Researcher: The target is the SseB protein N-terminal domain-containing protein from Faecalibaculum.

Target sequence: MNQISEMMKDFLKEEELEVFSPLMPAFTSLHQDEEILAVINPVGLENLYLQTCSSGAILSFGNWTQEYGTSQEDLADLKSDVDRILNSEMYVWSVVASNKMMVGLVSHEDIRYLDKTNQMGMDFMSTPQFLESVAKEHGTQDFLFWNPEIARPESRLFLC

Starting minibinder: SYELDIFVNDEDVDEVEDIIIERGGLILGSSVSRFLVAFDSKKDYDDFISYVRENFQVFIIEK

Structure prediction before any mutation:
């Protein structure tokens, strides 16, 4: 078990965690210490997944992913992102229009900031021009929470 | 419906995606080298699992 997996297993000791050490293909020399940690969601359909190795990790929830290195700052960010997802304080915001998709991990504060600053001013994972085109083309947005019973936030961009 | 998450090696992603679709699976979501898949038929679900375990290095979580 690599050190990131050991750290996250301890951090997640209160959760239903499954750990898998995948066999790499015989023809490729990938990281032999790669692991998949699955946090099993007791209340929703989507699990939280962490693909780890000695050089870093990839966190996944739904269609959102994030890479983390081994620095103390990156590992603190990883723990914070996991904790906030599991508490439904952060969630995955997906926006789709014209063959384009934007996916980001957001909080209510991020969405509230967008509403205050006008829909054209939002700038965390996309350009304002893309979001404006989504509204004009009657694009769709979706929110993925760990707890699916959480009331979805509203964005004024899509209230028409 | 019968649902699972499947992780595959990066080099196998395109082939496994094609196999899911060919065998009547519905991809409900994906990320990196992972698919969330649903089948309407228990038989198709079981046949898919057996096939991919036999032909690929996979990690499967059944739901």
């Amino acid at each position: 078990m690599n050190q990131i997996s050991e750290m996250m297993k301890d951090f997640l000791k209160e959760e239903e965690l499954e750990v898998f050490s995948p066999l790499m293909p015989a023809f490729t020399s990938l990281h032999q210490d790669e692991e998949i940690l699955a946090v099993i969601n007791p209340v929703g359909l989507e699990n939280l997944y962490l693909q780890t190795c000695s050089s870093g990790a990839i966190l996944s929830f739904g269609n959102w992913t994030q890479e983390y290195g081994t620095s103390q700052e990156d590992l603190a960010d990883l723990k914070s992102d996991v904790d906030r997802i599991l508490n439904s304080e952060m969630y995955v915001w997906s926006v789709v229009a014209s063959n384009k998709m934007m996916v980001g991990l957001v909080s209510h504060e991020d969405i509230r900031y967008l509403d205050k600053t006008n829909q054209m001013g939002m700038d965390f994972m996309s350009t304002p021009q893309f979001l404006e085109s989504v509204a004009k083309e009657h694009g769709t947005q979706d929110f993925l929470f760990w707890n699916p019973e959480i009331a979805r936030p509203e964005s004024r961009l899509f209230l028409c | 419906s019968y649902e699972l998450d499947i992780f595959v090696n990066d080099e196998d992603v395109d082939e496994v995606e094609d196999i899911i679709i060919e065998r009547g699976g519905l991809i409900l979501g994906s990320s990196v080298s992972r698919f969330l898949v649903a089948f309407d038929s228990k038989k198709d679900y079981d046949d898919f699992i057996s096939y991919v375990r036999e032909n690929f290095q996979v990690f499967i979580i059944e739901k």

Modeller: All the structures and outcomes here are predicted rather than measured, so real binding may differ.

Researcher: What does F7R do to the starting binder?

Modeller: Computed binding goes down sharply. F7, on the binder's first strand, rests against target I36 and Y49. With arginine there, the binder has no reliable predicted placement, so new contacts can't be described. The likely problem is a charge placed against a largely nonpolar patch. The starting design remains the current lead.

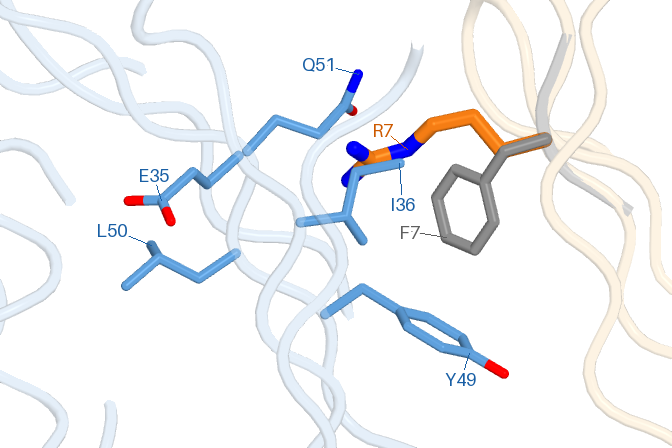
F7R laid onto the earlier pose, with the old side chain gray, the new one orange, and target residues including I36, Y49 and Q51 blue. These views use one predicted model apiece and draw its polar contacts as dashes; the text counts only contacts that most of the models share.

Researcher: What about D10R/R34L?

Modeller: This mutant ranks higher and becomes the current lead. On the binder's third strand, R34 forms a salt bridge with target E46, lies against Y49 and hydrogen-bonds to the backbone of G62. Leucine keeps only the Y49 contact, which suits a nonpolar side chain. In the binder's first helix, D10 has no steady partner, and R10 just grazes target F27.

The pose also shifts: binder S31 meets target T65, binder S33 hydrogen-bonds to target Q51, and binder E3 approaches the similarly charged target E46. The new seating may matter, but neither mutation can be credited alone.

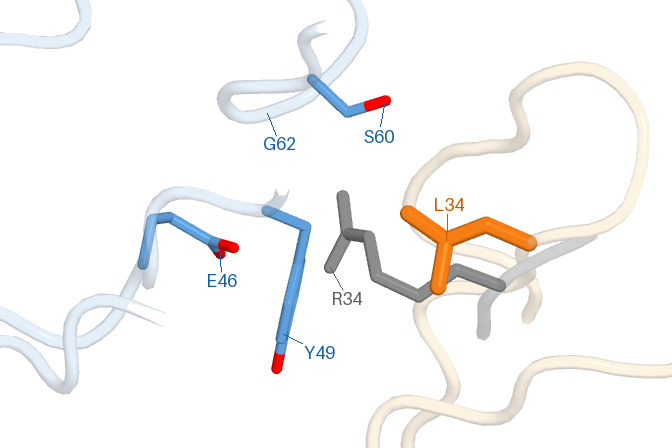
R34L with target E46, Y49, S60 and G62.

Researcher: How does F7N/L36F fare on that background?

Modeller: It is strongly disfavored by the calculation and is dropped. In the current lead, binder F7 touches target I36, Y49 and Q51, while binder L36, on the third strand, sits against target G62. The mutant can't be placed with confidence. Small, polar asparagine is probably a poor substitute for the ring, although extra bulk at position 36 could also contribute.

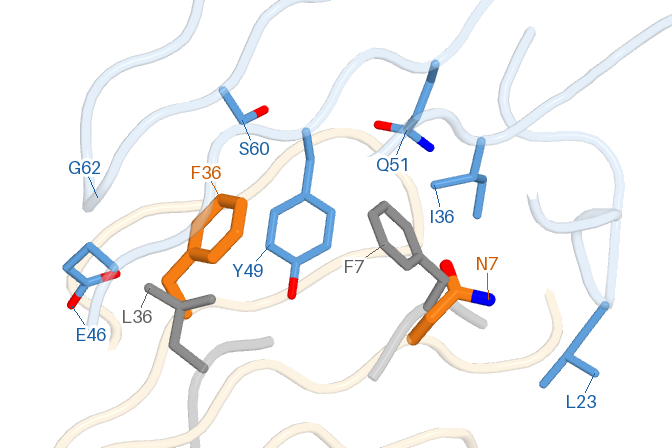
F7N/L36F with target residues including I36, Y49, Q51 and G62.

Researcher: And I61F?

Modeller: The modelled interaction gets stronger, so F61 joins the current lead. Isoleucine at this position on the fourth strand touches only target Y49. Phenylalanine keeps that contact and reaches target F20, A38 and I40, suggesting that the larger ring fills a hydrophobic patch more completely. Elsewhere, binder N9 gains contact with target L23 and a hydrogen bond to the M24 backbone, while binder S31 leaves target T65.

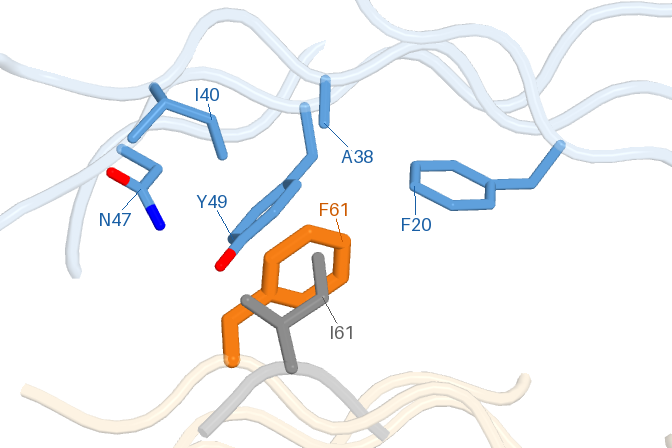
I61F with target F20, A38, I40, N47 and Y49.

Researcher: What happens with D5L/V58L?

Modeller: It ranks lower, and neither mutation is kept. Binder D5, on the first strand, lies against target Y49 and hydrogen-bonds to it, despite the nearby negative charge of target E46. Leucine gives up that bond and touches target F20, I36 and Y49 in a different pose. In a binder loop, V58 brushes target L23, whereas L58 has no consistent contact. The lost hydrogen bond may matter, but the two mutations aren't separated.

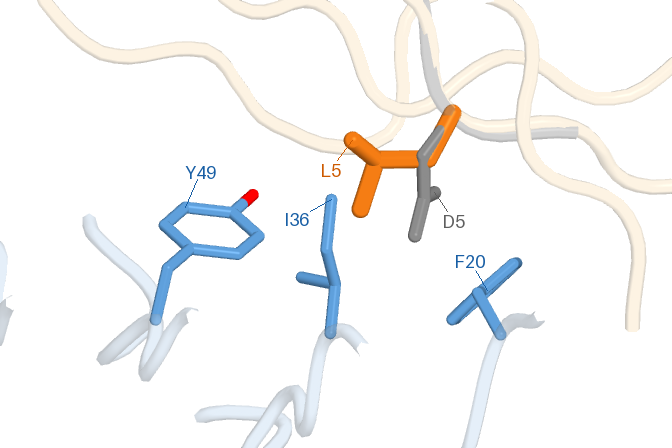
D5L with target F20, I36 and Y49, the old binder laid onto the new pose.

Researcher: What does L34K do?

Modeller: Computed binding goes down a long way, so L34 stays. Both side chains lie against target Y49, and the mutant even adds contacts, from binder S31, V32 and K63 to target Q51, I58 and E46 respectively. The contacts don't explain the drop. One possibility is that lysine's charge is costly to shield from water here.

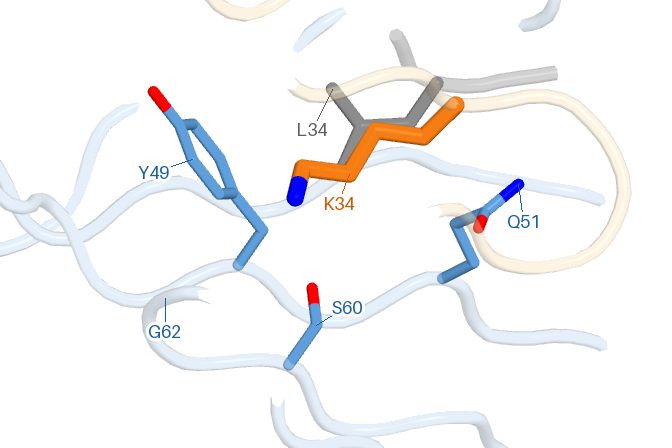
L34K with target Y49, Q51, S60 and G62.

Researcher: How about F7L?

Modeller: That mutant ranks far below the current lead. Leucine keeps target I36 but exchanges Y49 and Q51 for F20 and F27. Binder F59 also loses target L23, and binder F61 loses target A38. Being hydrophobic seems insufficient at position 7, where the flat ring may help seat the neighboring side chains as well.

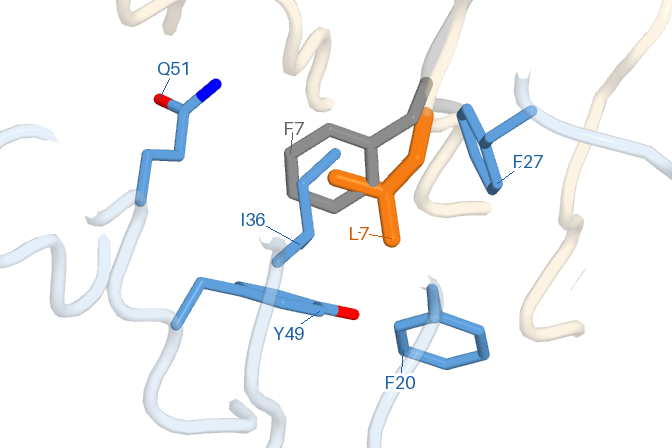
F7L with target F20, F27, I36, Y49 and Q51.

Researcher: And F7I?

Modeller: The modelled interaction gets weaker, and F7 stays. Isoleucine holds on to target I36 and Y49 and adds F20, but misses Q51. Binder F61 again loses target A38. Retaining Y49 may be why this costs less than leucine does.

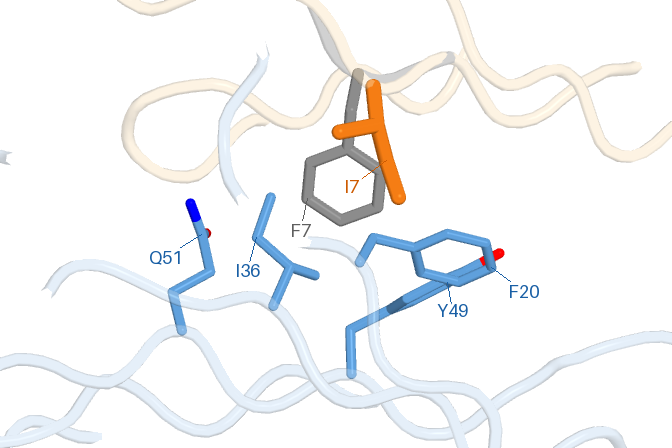
F7I with target F20, I36, Y49 and Q51.

Researcher: What comes of L34K/F59A?

Modeller: The calculation strongly disfavors the pair. Binder position 34 loses target Y49 and only skims G62. On the binder's fourth strand, F59 rests on target F20 and L23, while alanine makes only faint contact with L23, M24 and I36. Binder N9 and L36 lose their packing against target L23 and G62 respectively, though binder K63 gains a hydrogen bond to the target L45 backbone. Since L34K alone causes a large drop, this says little about F59A. Neither is kept.

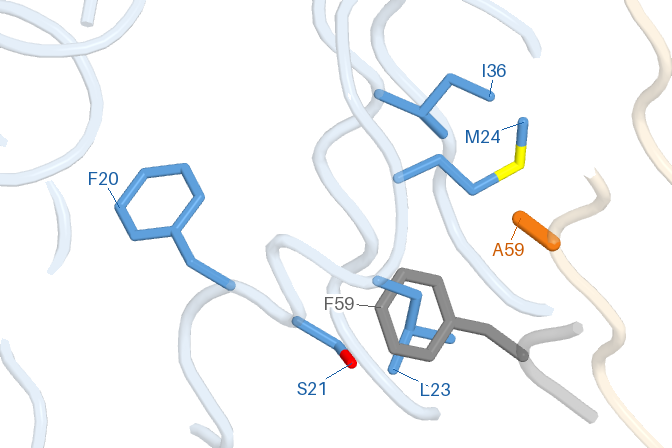
F59A with target F20, S21, L23, M24 and I36.

Researcher: Where does F7M land?

Modeller: Lower than the current lead. Methionine preserves the contacts with target I36 and Y49 but not Q51. Binder F61 picks up target N47, while binder N9 loses its hold on target L23 and M24. A flexible chain may cover this patch less well than a rigid ring.

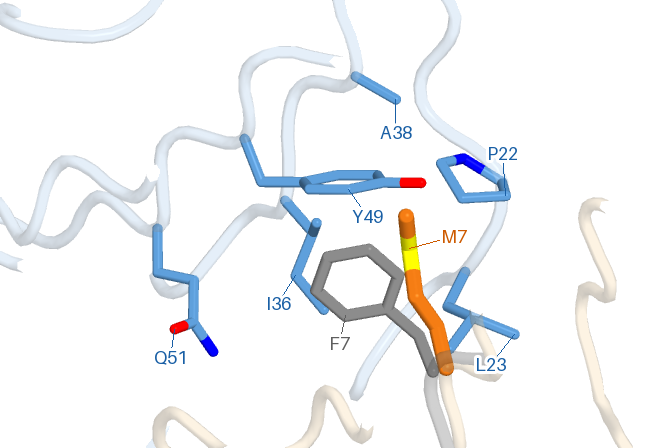
F7M with target residues including I36, Y49 and Q51.

Researcher: What about F7W?

Modeller: Computed binding goes down, so phenylalanine is retained. Tryptophan keeps target I36, Y49 and Q51 and adds M24. Other contacts appear, including binder F59 with target M24, but binder N9 again loses target L23 and M24. The contacts give no clear cause, though the bigger ring may disturb the fit around it.

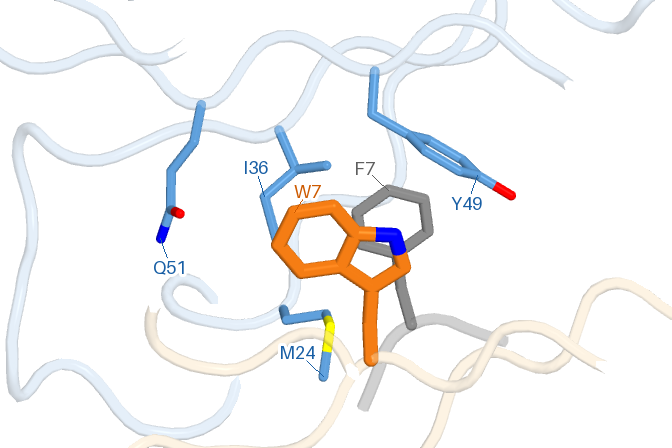
F7W with target M24, I36, Y49 and Q51.

Researcher: How does L34M compare?

Modeller: It is disfavored, and leucine stays. Where leucine sits against target Y49, methionine merely brushes target S60. Both are nonpolar, so leucine's branched shape probably matters for meeting the tyrosine ring.

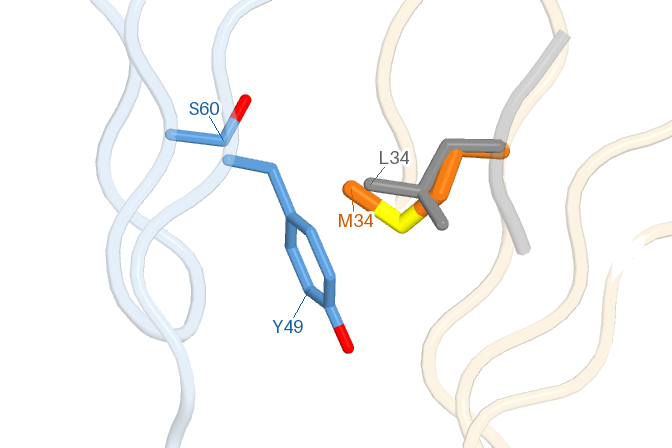
L34M with target Y49 and S60.

Researcher: What is the effect of S33R?

Modeller: Computed binding goes up, making this mutant the current lead. Serine in this binder loop hydrogen-bonds to target Q51. Arginine has a backbone hydrogen bond to Q51 and adds a salt bridge with target E34. Binder R10 also gains contacts with target H31 and E34, including a hydrogen bond to H31, while binder N9 stops packing against target M24. Long, positive side chains appear well suited to this acidic spot.

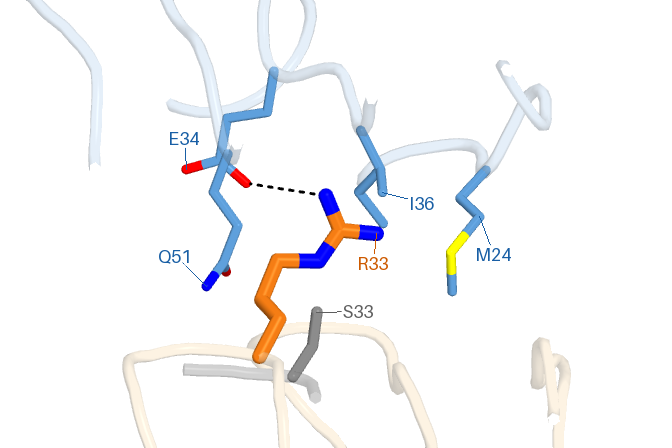
S33R with target M24, E34, I36 and Q51.

Researcher: And R33I from there?

Modeller: The modelled interaction weakens, so R33 is kept. Isoleucine touches target I36 but gives up the salt bridge to E34 and the backbone bond to Q51. Binder R10 also loses its packing against target H31 and E34, though binder S31 gains a hydrogen bond to target Q51. The nonpolar contact apparently can't replace the charged network.

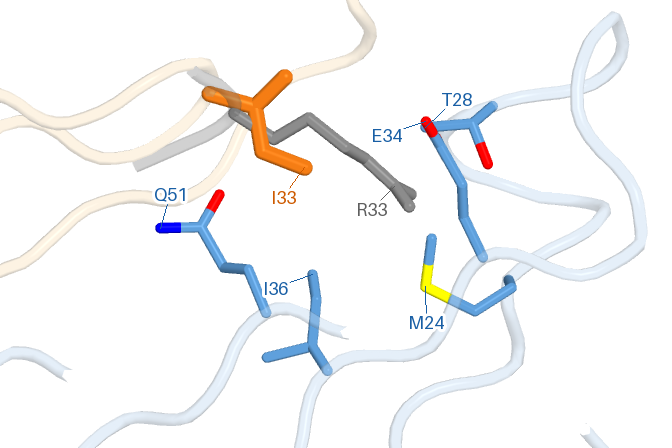
R33I with target M24, T28, E34, I36 and Q51.

Researcher: What does E11T do?

Modeller: The ranking is about the same, and the current lead keeps E11. Either side chain, in the binder's first helix, lies against target F27, so that contact doesn't seem to need a charge. Binder F59 loses target F20 at no evident cost.

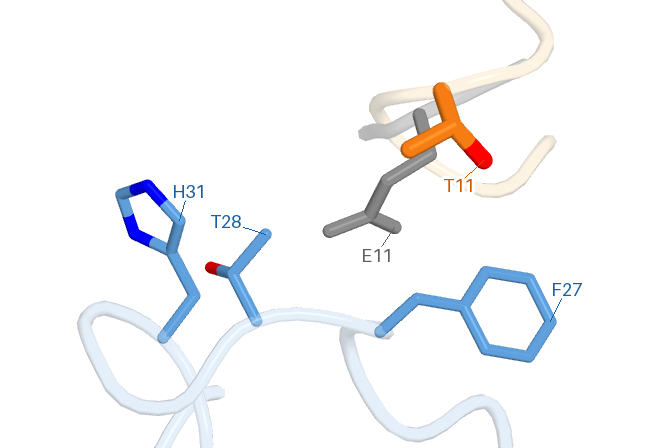
E11T with target F27, T28 and H31.

Researcher: How does R10K/F59A fare?

Modeller: Computed binding is essentially unchanged, and the pair isn't adopted. Lysine preserves the salt bridge with target E34 but loses arginine's contacts with H31. Binder F59 covers target F20, P22, L23 and M24, whereas alanine touches F20 and F27. New contacts link binder F7, E11 and Q57 to target F27, S29 and T28 respectively, and these may compensate. The ring at 59 looks dispensable, at least alongside K10.

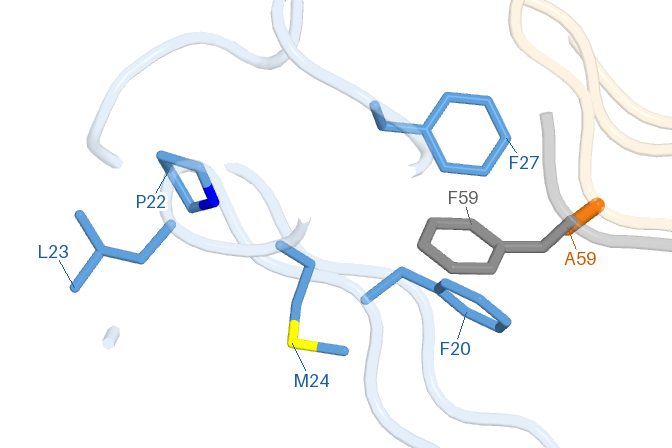
F59A with target F20, P22, L23, M24 and F27.

Researcher: What about D12E/S31L?

Modeller: It ranks much lower and is set aside. D12, in the binder's first helix, grazes target F27, and glutamate has no steady contact. On the second strand, L31 retains serine's backbone hydrogen bond to target Q51 and adds packing against target I58 and T65. Those contacts alone don't account for the drop.

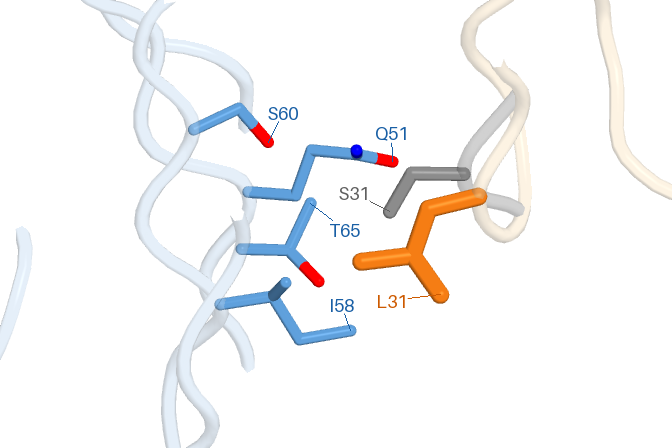
S31L with target Q51, I58, S60 and T65.

Researcher: And D12E by itself?

Modeller: It ranks about level with the current lead, which keeps D12. Losing the faint contact with target F27 seems to matter little. That points to S31L as the cause of the pair's drop, alone or in combination. Perhaps leucine is too bulky where the binder's strand runs close to target Q51.

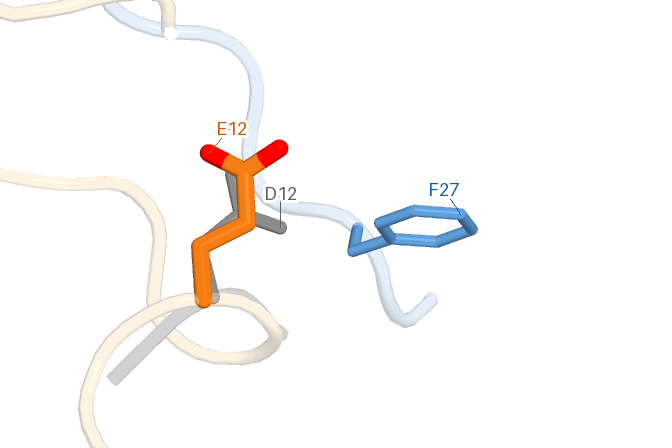
D12E with target F27.

Researcher: Which design ranks highest overall?

Modeller: The one carrying D10R/S33R/R34L/I61F, which ranks far above the start and has a confidently predicted interface.

Its sequence: SYELDIFVNREDVDEVEDIIIERGGLILGSSVRLFLVAFDSKKDYDDFISYVRENFQVFIFEK

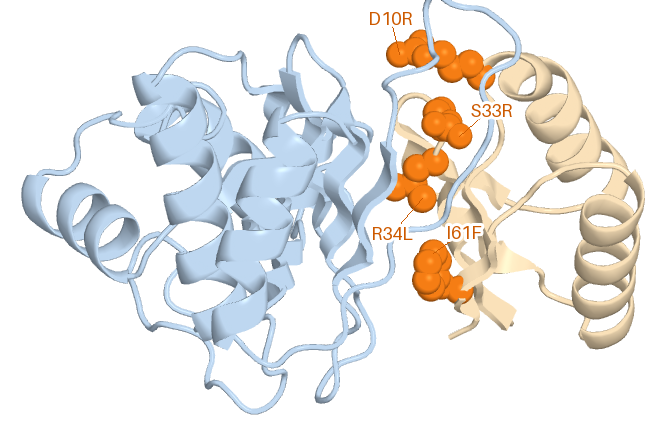
The whole final complex, with the target pale blue, the binder pale orange and the side chains that differ from the start as orange spheres.

Researcher: What does this target want from a binder?

Modeller: The predictions favor a closely fitted nonpolar core around target Y49. Binder position 7 does best as phenylalanine, against target I36, Y49 and Q51. Phenylalanine at binder 61 extends the core to target F20, A38 and I40, and leucine at binder 34 is preferred to lysine or methionine.

Around that core, they favor polar partners. Arginine at binder 33 pairs with target E34, as does arginine at binder 10, where lysine is tolerated together with F59A. Binder D5 hydrogen-bonds to target Y49, and a small serine at binder 31 makes a backbone bond to target Q51. Binder positions 11 and 12 appear more forgiving.

The calculations argue against replacing F7, even with another hydrophobic residue, against lysine at 34, and against trading R33 for isoleucine. Leucine at 31 is probably best avoided too, as is D5L/V58L. Several of these mutants add contacts yet rank lower, so matching shape and charge seems to count for more than touching more of the target.